Engineer: The binder covers a patch of strands, helices and loops on the sulfurtransferase complex subunit TusB from Alteromonas. It is an antibody Fv, numbered sequentially along each chain.

The target is: MLINITQAKLDTRQKTLITAALLHNATTSIVFSGDGAYAHVVEQAFLAECVSKSNAESVLHVHVIKEDATARGVTLSQAVNPLDYQGFAALTSTFNQMVTF

The starting design is: VH: EVQLVESGGDLVKPGGSLKLSCAASGFTFSDYYMSWVRQTPDKRLEWVATISKGGGSTYYPDSVKGRFTISRDNAKNTLYLQMSSLKSEDSAMYYCARVNFVNGVFFEYWGQGTLVTVSA VL: DIVMTQSPSSLTVTAGEKVTMSCTSSQSFAENKERSLGITWYQQKPGQPPKVLIYWLFLRASGVPDRFTGSGSGTDFTLTISSVQAEDLAVYYCQNYYRRSWTFGGGTKLELK

Backbone model:
Amino acid sequence: MLINITQAKLDTRQKTLITAALLHNATTSIVFSGDGAYAHVVEQAFLAECVSKSNAESVLHVHVIKEDATARGVTLSQAVNPLDYQGFAALTSTFNQMVTF
Amino acid sequence: EVQLVESGGDLVKPGGSLKLSCAASGFTFSDYYMSWVRQTPDKRLEWVATISKGGGSTYYPDSVKGRFTISRDNAKNTLYLQMSSLKSEDSAMYYCARVNFVNGVFFEYWGQGTLVTVSA
Amino acid sequence: DIVMTQSPSSLTVTAGEKVTMSCTSSQSFAENKERSLGITWYQQKPGQPPKVLIYWLFLRASGVPDRFTGSGSGTDFTLTISSVQAEDLAVYYCQNYYRRSWTFGGGTKLELK
Repeated sequence: MLINITQAKLDTRQKTLITAALLHNATTSIVFSGDGAYAHVVEQAFLAECVSKSNAESVLHVHVIKEDATARGVTLSQAVNPLDYQGFAALTSTFNQMVTF
Repeated sequence: EVQLVESGGDLVKPGGSLKLSCAASGFTFSDYYMSWVRQTPDKRLEWVATISKGGGSTYYPDSVKGRFTISRDNAKNTLYLQMSSLKSEDSAMYYCARVNFVNGVFFEYWGQGTLVTVSA
Repeated sequence: DIVMTQSPSSLTVTAGEKVTMSCTSSQSFAENKERSLGITWYQQKPGQPPKVLIYWLFLRASGVPDRFTGSGSGTDFTLTISSVQAEDLAVYYCQNYYRRSWTFGGGTKLELK
């Protein structure tokens, strides 16, 4: 499952959906795009919790769109891999399911 | 700097036993899954074992299941592989590897290996 | 479990040539495309342990030149070197990961004339 986060922070319901995705999918990818570049910093504690739940049965991948982070002056965390727009397009074509917040 | 140093490789006879060790430094050892991966003389790579962060879960391919046991001592930053009922097919360079689960699942850091030779 | 088959087993090329090597899975990923993200490519130079080149099907690891590209879908995955350099002499391995299991291909040895 691919989760595209486009907003600067997450509410409790969105966090619950992300946690459920980790529980039920062999692979979950989170990509922070647009204003979502702020969210990977703002929601850092929640992301650390999600990363700690990643295991051999359910793997988490976390990305931020490099251009969107740079445009907003956001410093990337060590747990997040920057993608360019080509990488984002490749990522979206790789998943059967995408949810956008 | 992440460092992984394997030891305990030796020449053993078929049916014998051997325990490998891997000393880890430069990272918080208990935060990572760890694996053993071997390279046979024909240069093939084979995954051998994986252990979870706390040691609560272990995984093996069928080729070694029941003969090999992976373990860890997080207080000593040390990974182990207990090998028993050794066969000539087990002759290989044994690597200790730190597993990456963020942004890909692969063996991110490898030691230099320890050589195991099983010969009559 | 899945079997990864690499071809060719070896290549001899001249520096500056384009090289393509393949890794074929025993099961198609077409119906569950995210399984392709379990594809990693390693480079192993003589006397060294393997090193990650490409992970997540298409992402270059830190410090990997952009002459290396990964791609593929279904059963067929490729590593391409757009212009081979002398330092690219190595054996290249593909690896698949899915739910607790890692499977390596048999390797492709790259040699320079």

Where do the two chains sit?

Analyst: Heavy-chain loops meet the target's Asn55–Ala56 loop and the strand through His61. The light chain shares those areas and reaches the helix carrying target Leu91 and Thr94. Every structure and outcome here comes from computational prediction, with nothing measured in an assay.

Engineer: What does light-chain L57W do? Leu57, in CDR-L2, has no steady contact with the target.

Analyst: Predicted affinity is lower, so the starting design remains the running best. Trp57 finds no stable partner either, and light-chain Glu31 and Glu34 lose backbone hydrogen bonds to target Asn96 and Thr94. The larger ring may disturb neighboring CDR-L1.

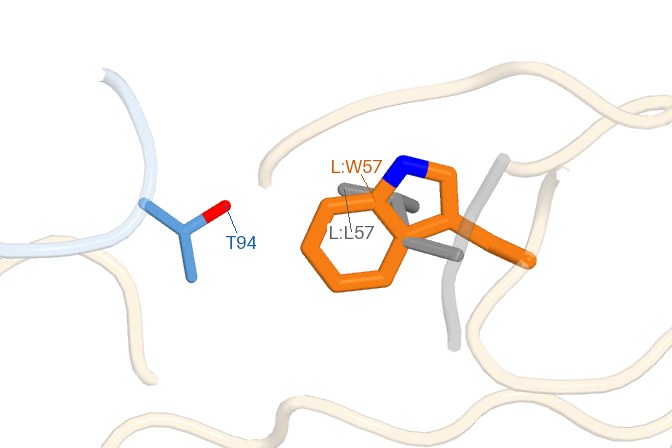
Light-chain L57W is shown near target Thr94, with the old side chain gray, the new one orange and target residues blue. Here and below, any dashes link polar atoms that lie close in one sampled model; the text goes by what most predictions agree on, which may be fewer bonds.

Engineer: How about heavy-chain Y59R, in CDR-H2? Tyr59 rests against target Ala56.

Analyst: That design is expected to be a much weaker binder and is dropped. Its placement on the target is too uncertain to read contacts from. Possibly a flexible, charged arginine is a poor substitute for a ring against alanine.

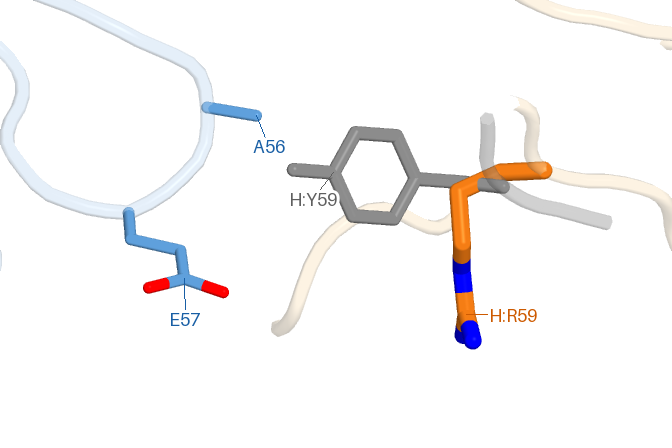
Heavy-chain Y59R is shown with target Ala56 and Glu57.

Engineer: Take heavy-chain V99T + F101V with light-chain G38Y. In CDR-H3, Phe101 lies against target Asn55 and Ala56. Its neighbor Val99 and CDR-L1's Gly38 have no lasting target contacts.

Analyst: Predicted affinity is much higher, making this the running best. Tyr38 hydrogen-bonds to target Thr27 and lies against Val59 and His61, plausibly filling space that glycine leaves empty. Val101 keeps target Asn55 and forms a backbone hydrogen bond to Ser54, while Thr99 makes no steady contact. Heavy-chain Tyr33, Lys53 and Tyr59 also gain hydrogen bonds. This design alone cannot apportion credit among the changes.

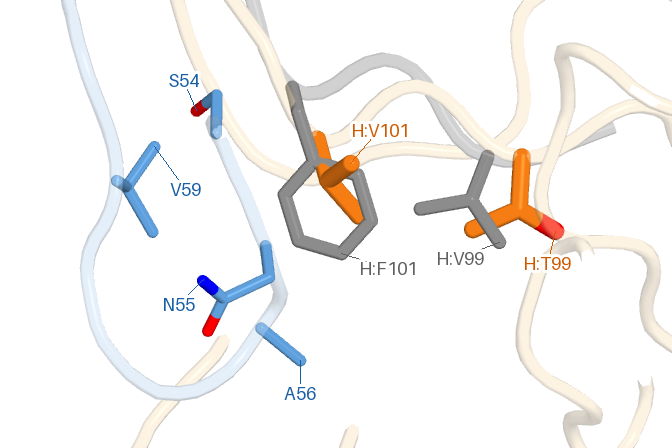
Heavy-chain F101V and V99T are shown with target Ser54, Asn55, Ala56 and Val59.

Engineer: What if light-chain Y38N replaces that tyrosine, which touches target Thr27, Val59 and His61?

Analyst: The result is expected to be a weaker binder, so Tyr38 stays. Asn38 only grazes target His61. Although asparagine can hydrogen-bond, it is probably too short to span the same surface.

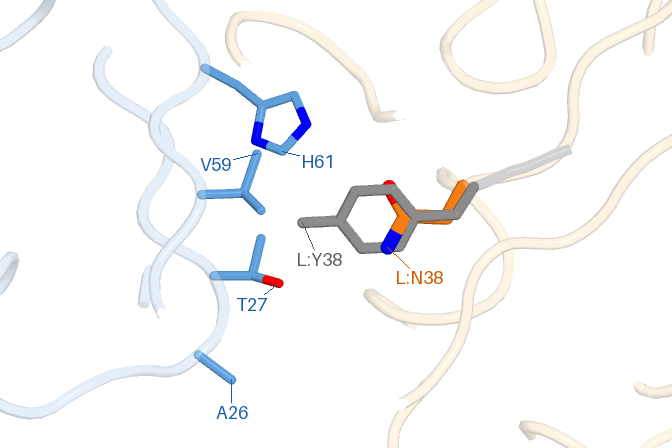
Light-chain Y38N is shown with target Ala26, Thr27, Val59 and His61.

Engineer: Consider heavy-chain Y59F with light-chain L37I + Y38F. Tyr59 touches target Ala56 and hydrogen-bonds to Glu57, Leu37 meets target Thr94 and Phe95, and Tyr38 has its hydrogen bond to target Thr27.

Analyst: Predicted affinity is far lower, and none of the changes is kept. Phe38 preserves the ring contacts but not the hydrogen bond, Phe59 loses steady contact, and Ile37 touches target His61 and Thr94. The missing hydroxyls are a reasonable suspect, though the isoleucine could contribute too.

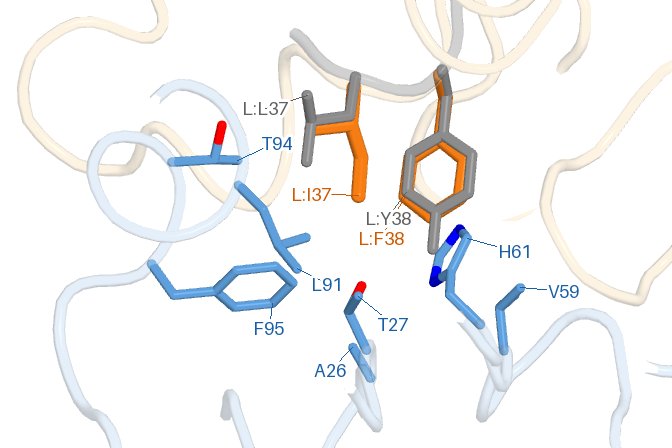
Light-chain Y38F and L37I are shown with target residues including Thr27, Val59, His61, Thr94 and Phe95.

Engineer: And light-chain L37N + Y55L + F58W? Leu37 contacts target Thr94 and Phe95, framework Tyr55 hydrogen-bonds to target Asn81, and Phe58 covers target Leu83, Ala90 and Leu91.

Analyst: Predicted affinity is about the same, so the running best stands. Asn37 and Leu55 make no steady contacts, while Trp58 retains target Leu83 and Ala90. Light-chain Tyr38 gains a hydrogen bond to target His61. Either the lost contacts matter little or gains offset them.

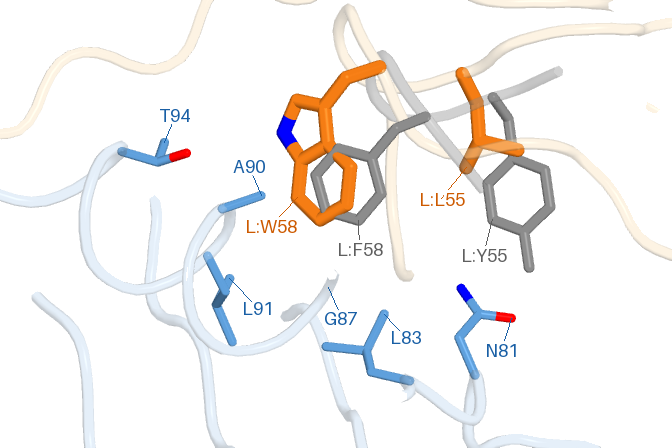
Light-chain F58W and Y55L are shown with target residues including Asn81, Leu83, Ala90 and Leu91.

Engineer: What happens with light-chain Y38G, restoring the original residue where tyrosine meets target Thr27, Val59 and His61?

Analyst: It is expected to be a far weaker binder and is discarded. Glycine holds none of those contacts. Because this reversal stands alone, it shows that the running best depends heavily on Tyr38, probably for both surface coverage and hydrogen bonding.

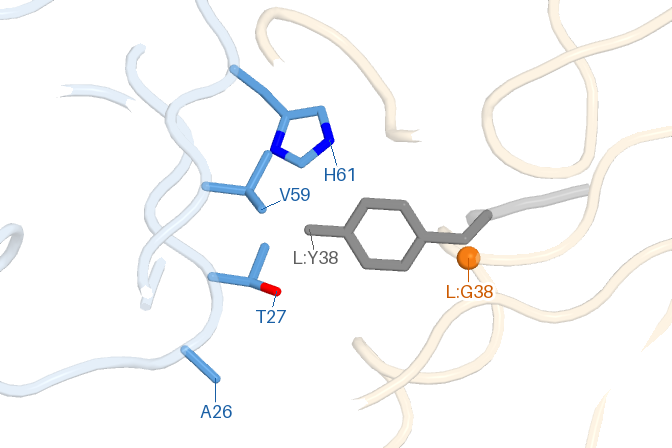
Light-chain Y38G is shown with target Ala26, Thr27, Val59 and His61.

Engineer: Now take heavy-chain G104L with light-chain W56L. Gly104's backbone hydrogen-bonds to target His61. Trp56 bonds to that histidine too, and nestles against target His63, Leu91 and Phe95.

Analyst: Both changes are rejected, as predicted affinity is much lower. Leu56 touches only target His61, and Leu104 meets target Asn55 without glycine's hydrogen bond. Leucine probably cannot cover the indole's footprint, and a side chain at 104 may distort CDR-H3, but their effects cannot be separated.

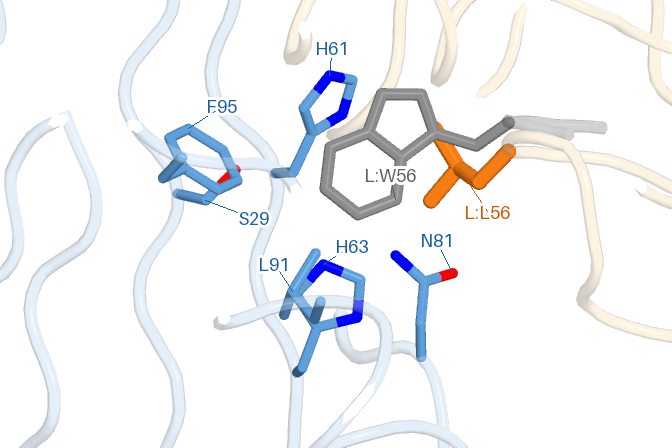
Light-chain W56L is shown with target residues including His61, His63, Leu91 and Phe95.

Engineer: What about light-chain L59F, in CDR-L2? Leu59 touches target Asn81.

Analyst: This one is expected to be a stronger binder and becomes the running best. Phe59 keeps target Asn81 and adds His63 and Leu83. The broader ring seems to suit this partly hydrophobic strand surface, even though heavy-chain Asn103 loses a hydrogen bond to target Asn81.

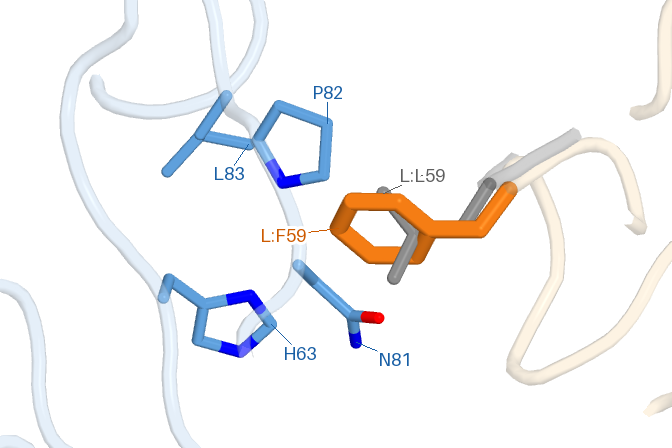
Light-chain L59F is shown with target His63, Asn81, Pro82 and Leu83.

Engineer: How does light-chain Y38V + F59Y fare? Tyr38 sits against target Thr27, Val59 and His61, and Phe59 against target His63, Asn81 and Leu83.

Analyst: Predicted affinity is far lower, so both existing rings stay. Tyr59 keeps phenylalanine's partners and adds a hydrogen bond to target His63, whereas Val38 has no steady contact. Given the other substitutions at 38, valine is the likelier cause, and Tyr59's own effect remains unknown.

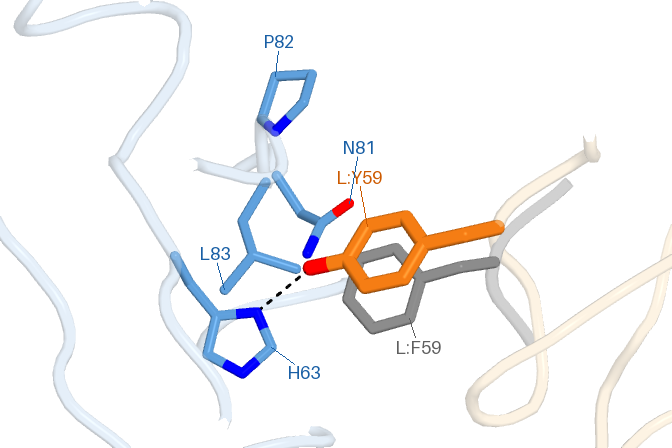
Light-chain F59Y is shown with target His63, Asn81, Pro82 and Leu83.

Engineer: Suppose we combine heavy-chain Y33T + N103M with light-chain R100G. Tyr33 touches target Asn55 and hydrogen-bonds to Ala56's backbone. Asn103 bonds to the backbones of target Leu60, Val62 and Ala79, and Arg100 forms a salt bridge with target Glu57.

Analyst: The combination is expected to be a much weaker binder and is set aside. No reliable binding arrangement emerges. Threonine lacks tyrosine's reach, methionine lacks asparagine's amide and glycine has no charge, so any of them could be responsible.

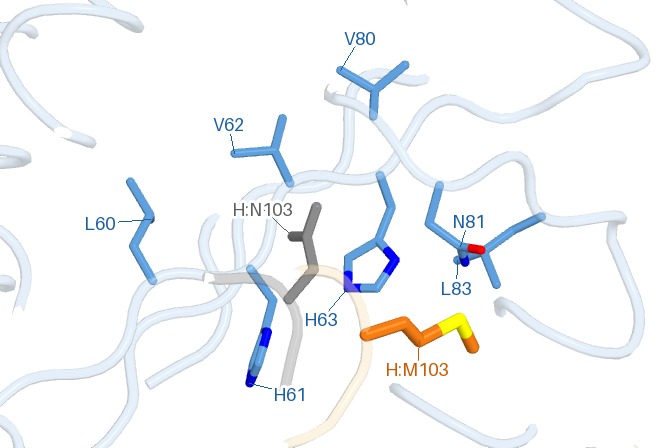
Heavy-chain N103M is shown with target residues including Leu60, His61, Val62 and Asn81.

Engineer: What of light-chain Y38L, putting leucine where tyrosine contacts target Thr27, Val59 and His61?

Analyst: Predicted affinity is much lower, and Tyr38 is retained. Leu38 just brushes target His61. Hydrophobic bulk alone seems insufficient, since leucine offers neither tyrosine's reach nor its hydroxyl.

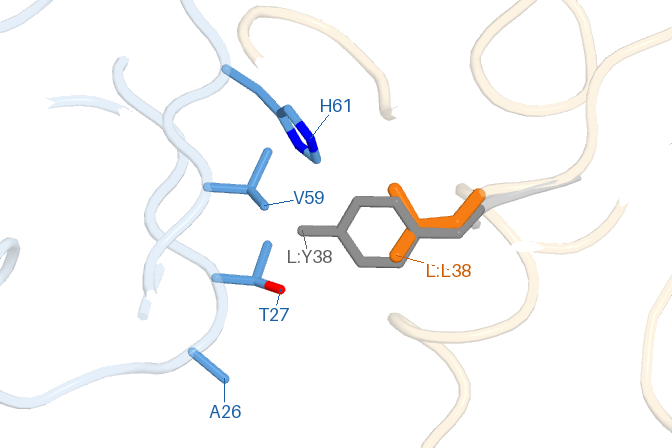
Light-chain Y38L is shown with target Ala26, Thr27, Val59 and His61.

Engineer: And light-chain Y97I, in CDR-L3? Tyr97 hydrogen-bonds to the backbone of target Ala56.

Analyst: The running best holds, because this design is expected to be a far weaker binder. Its position on the target is uncertain. Isoleucine's side chain cannot make that hydrogen bond, which may help anchor the target loop.

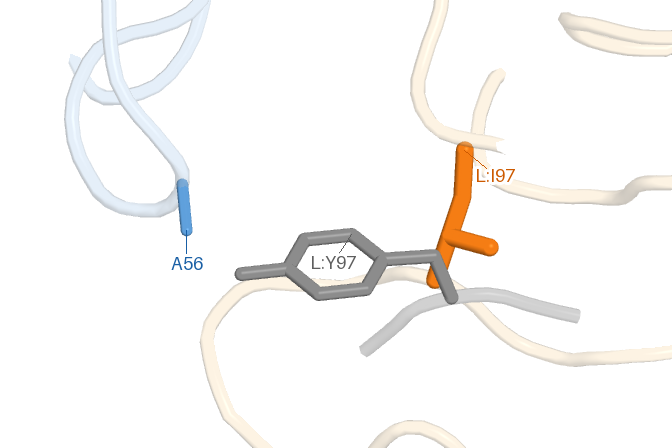
Light-chain Y97I is shown with target Ala56.

Engineer: What does heavy-chain N100T with light-chain L57W give? Neither Asn100, in CDR-H3, nor Leu57 has steady target contact.

Analyst: Predicted affinity is higher, and this is the new running best. Trp57 now lies against target Ala90 and Leu91, a plausible hydrophobic landing for its ring. Thr100 makes no steady contact, but heavy-chain Val101 gains target Ala56, and light-chain Tyr38 hydrogen-bonds to target His61. L57W alone lowers predicted affinity in the starting design, so the difference may come from Thr100, the changes carried forward since, or both.

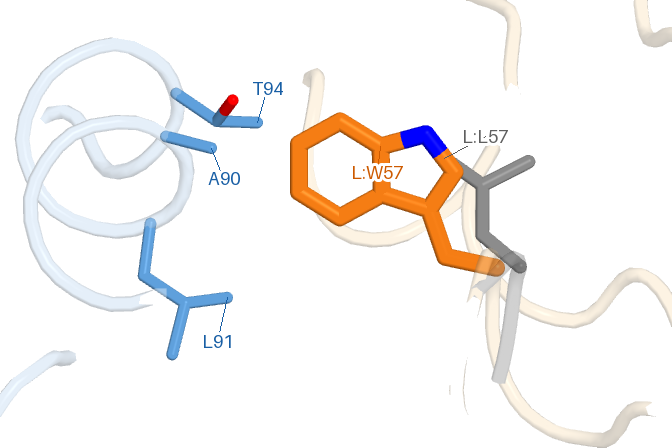
Light-chain L57W is shown with target Ala90, Leu91 and Thr94.

Engineer: How about heavy-chain V101Q with light-chain E31S? Val101 touches target Asn55 and Ala56 and has a backbone hydrogen bond to Ser54. Glu31's backbone bonds to target Asn96.

Analyst: That pair is expected to make a much weaker binder and is not kept. The complex is too uncertain to assign contacts. Both old hydrogen bonds use the binder's backbone, so altered loop shape is a possible cause, but the contacts do not settle it.

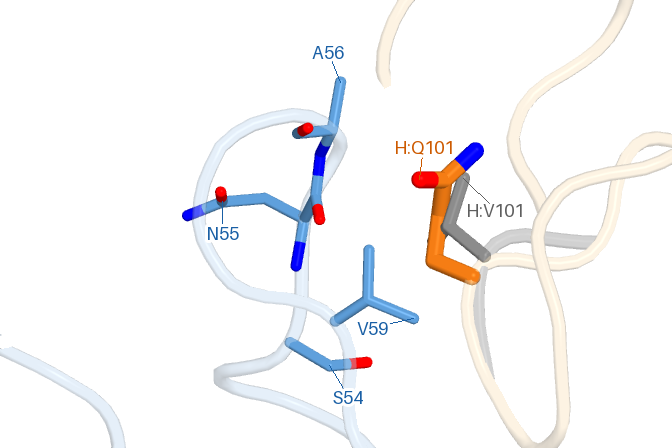
Heavy-chain V101Q is shown with target Ser54, Asn55, Ala56 and Val59.

Engineer: Which design is best overall?

Analyst: The one carrying heavy-chain V99T + N100T + F101V and light-chain G38Y + L57W + L59F. Its predicted affinity is far higher than the starting design's, and its interface is modelled confidently.

Its sequence is: VH: EVQLVESGGDLVKPGGSLKLSCAASGFTFSDYYMSWVRQTPDKRLEWVATISKGGGSTYYPDSVKGRFTISRDNAKNTLYLQMSSLKSEDSAMYYCARTTVVNGVFFEYWGQGTLVTVSA VL: DIVMTQSPSSLTVTAGEKVTMSCTSSQSFAENKERSLYITWYQQKPGQPPKVLIYWWFFRASGVPDRFTGSGSGTDFTLTISSVQAEDLAVYYCQNYYRRSWTFGGGTKLELK

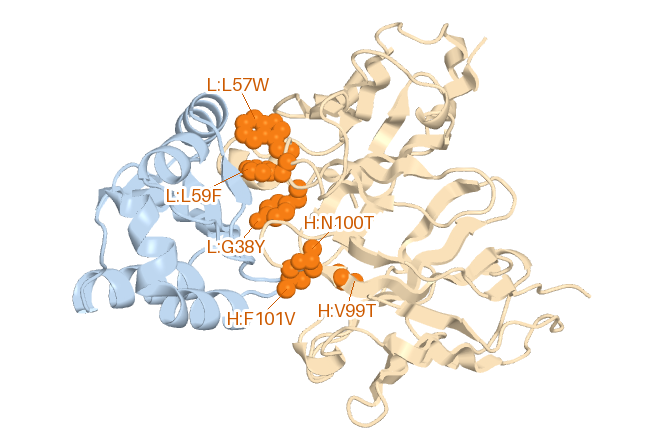
The whole final complex is shown with the target pale blue, the binder pale orange and side chains that differ from the start as orange spheres.

Engineer: So what does this target want from a binder?

Analyst: The predictions favor light-chain aromatics across its strands and adjoining helix. The clearest case is Tyr38, offering a ring and a hydroxyl to target Thr27, Val59 and His61. Phe59 suits target His63, Asn81 and Leu83. Trp56 covers target His61, His63, Leu91 and Phe95, though it is never changed alone, and Trp57's fit against target Ala90 and Leu91 depends on context.

Around the target's Ser54–Glu57 loop, they favor hydrogen-bonding partners, especially light-chain Tyr97. Heavy-chain Tyr33 and Val101 and positively charged light-chain Arg100 also hold that loop, while heavy-chain Asn103 bonds to the nearby target backbone, although the evidence for these comes from combined changes.

They argue against smaller, nonaromatic residues at light-chain 38, isoleucine at light-chain 97 and arginine at heavy-chain 59. More tentatively, they favor keeping heavy-chain Gly104 and the interface tyrosines' hydroxyls at heavy-chain 59 and light-chain 38.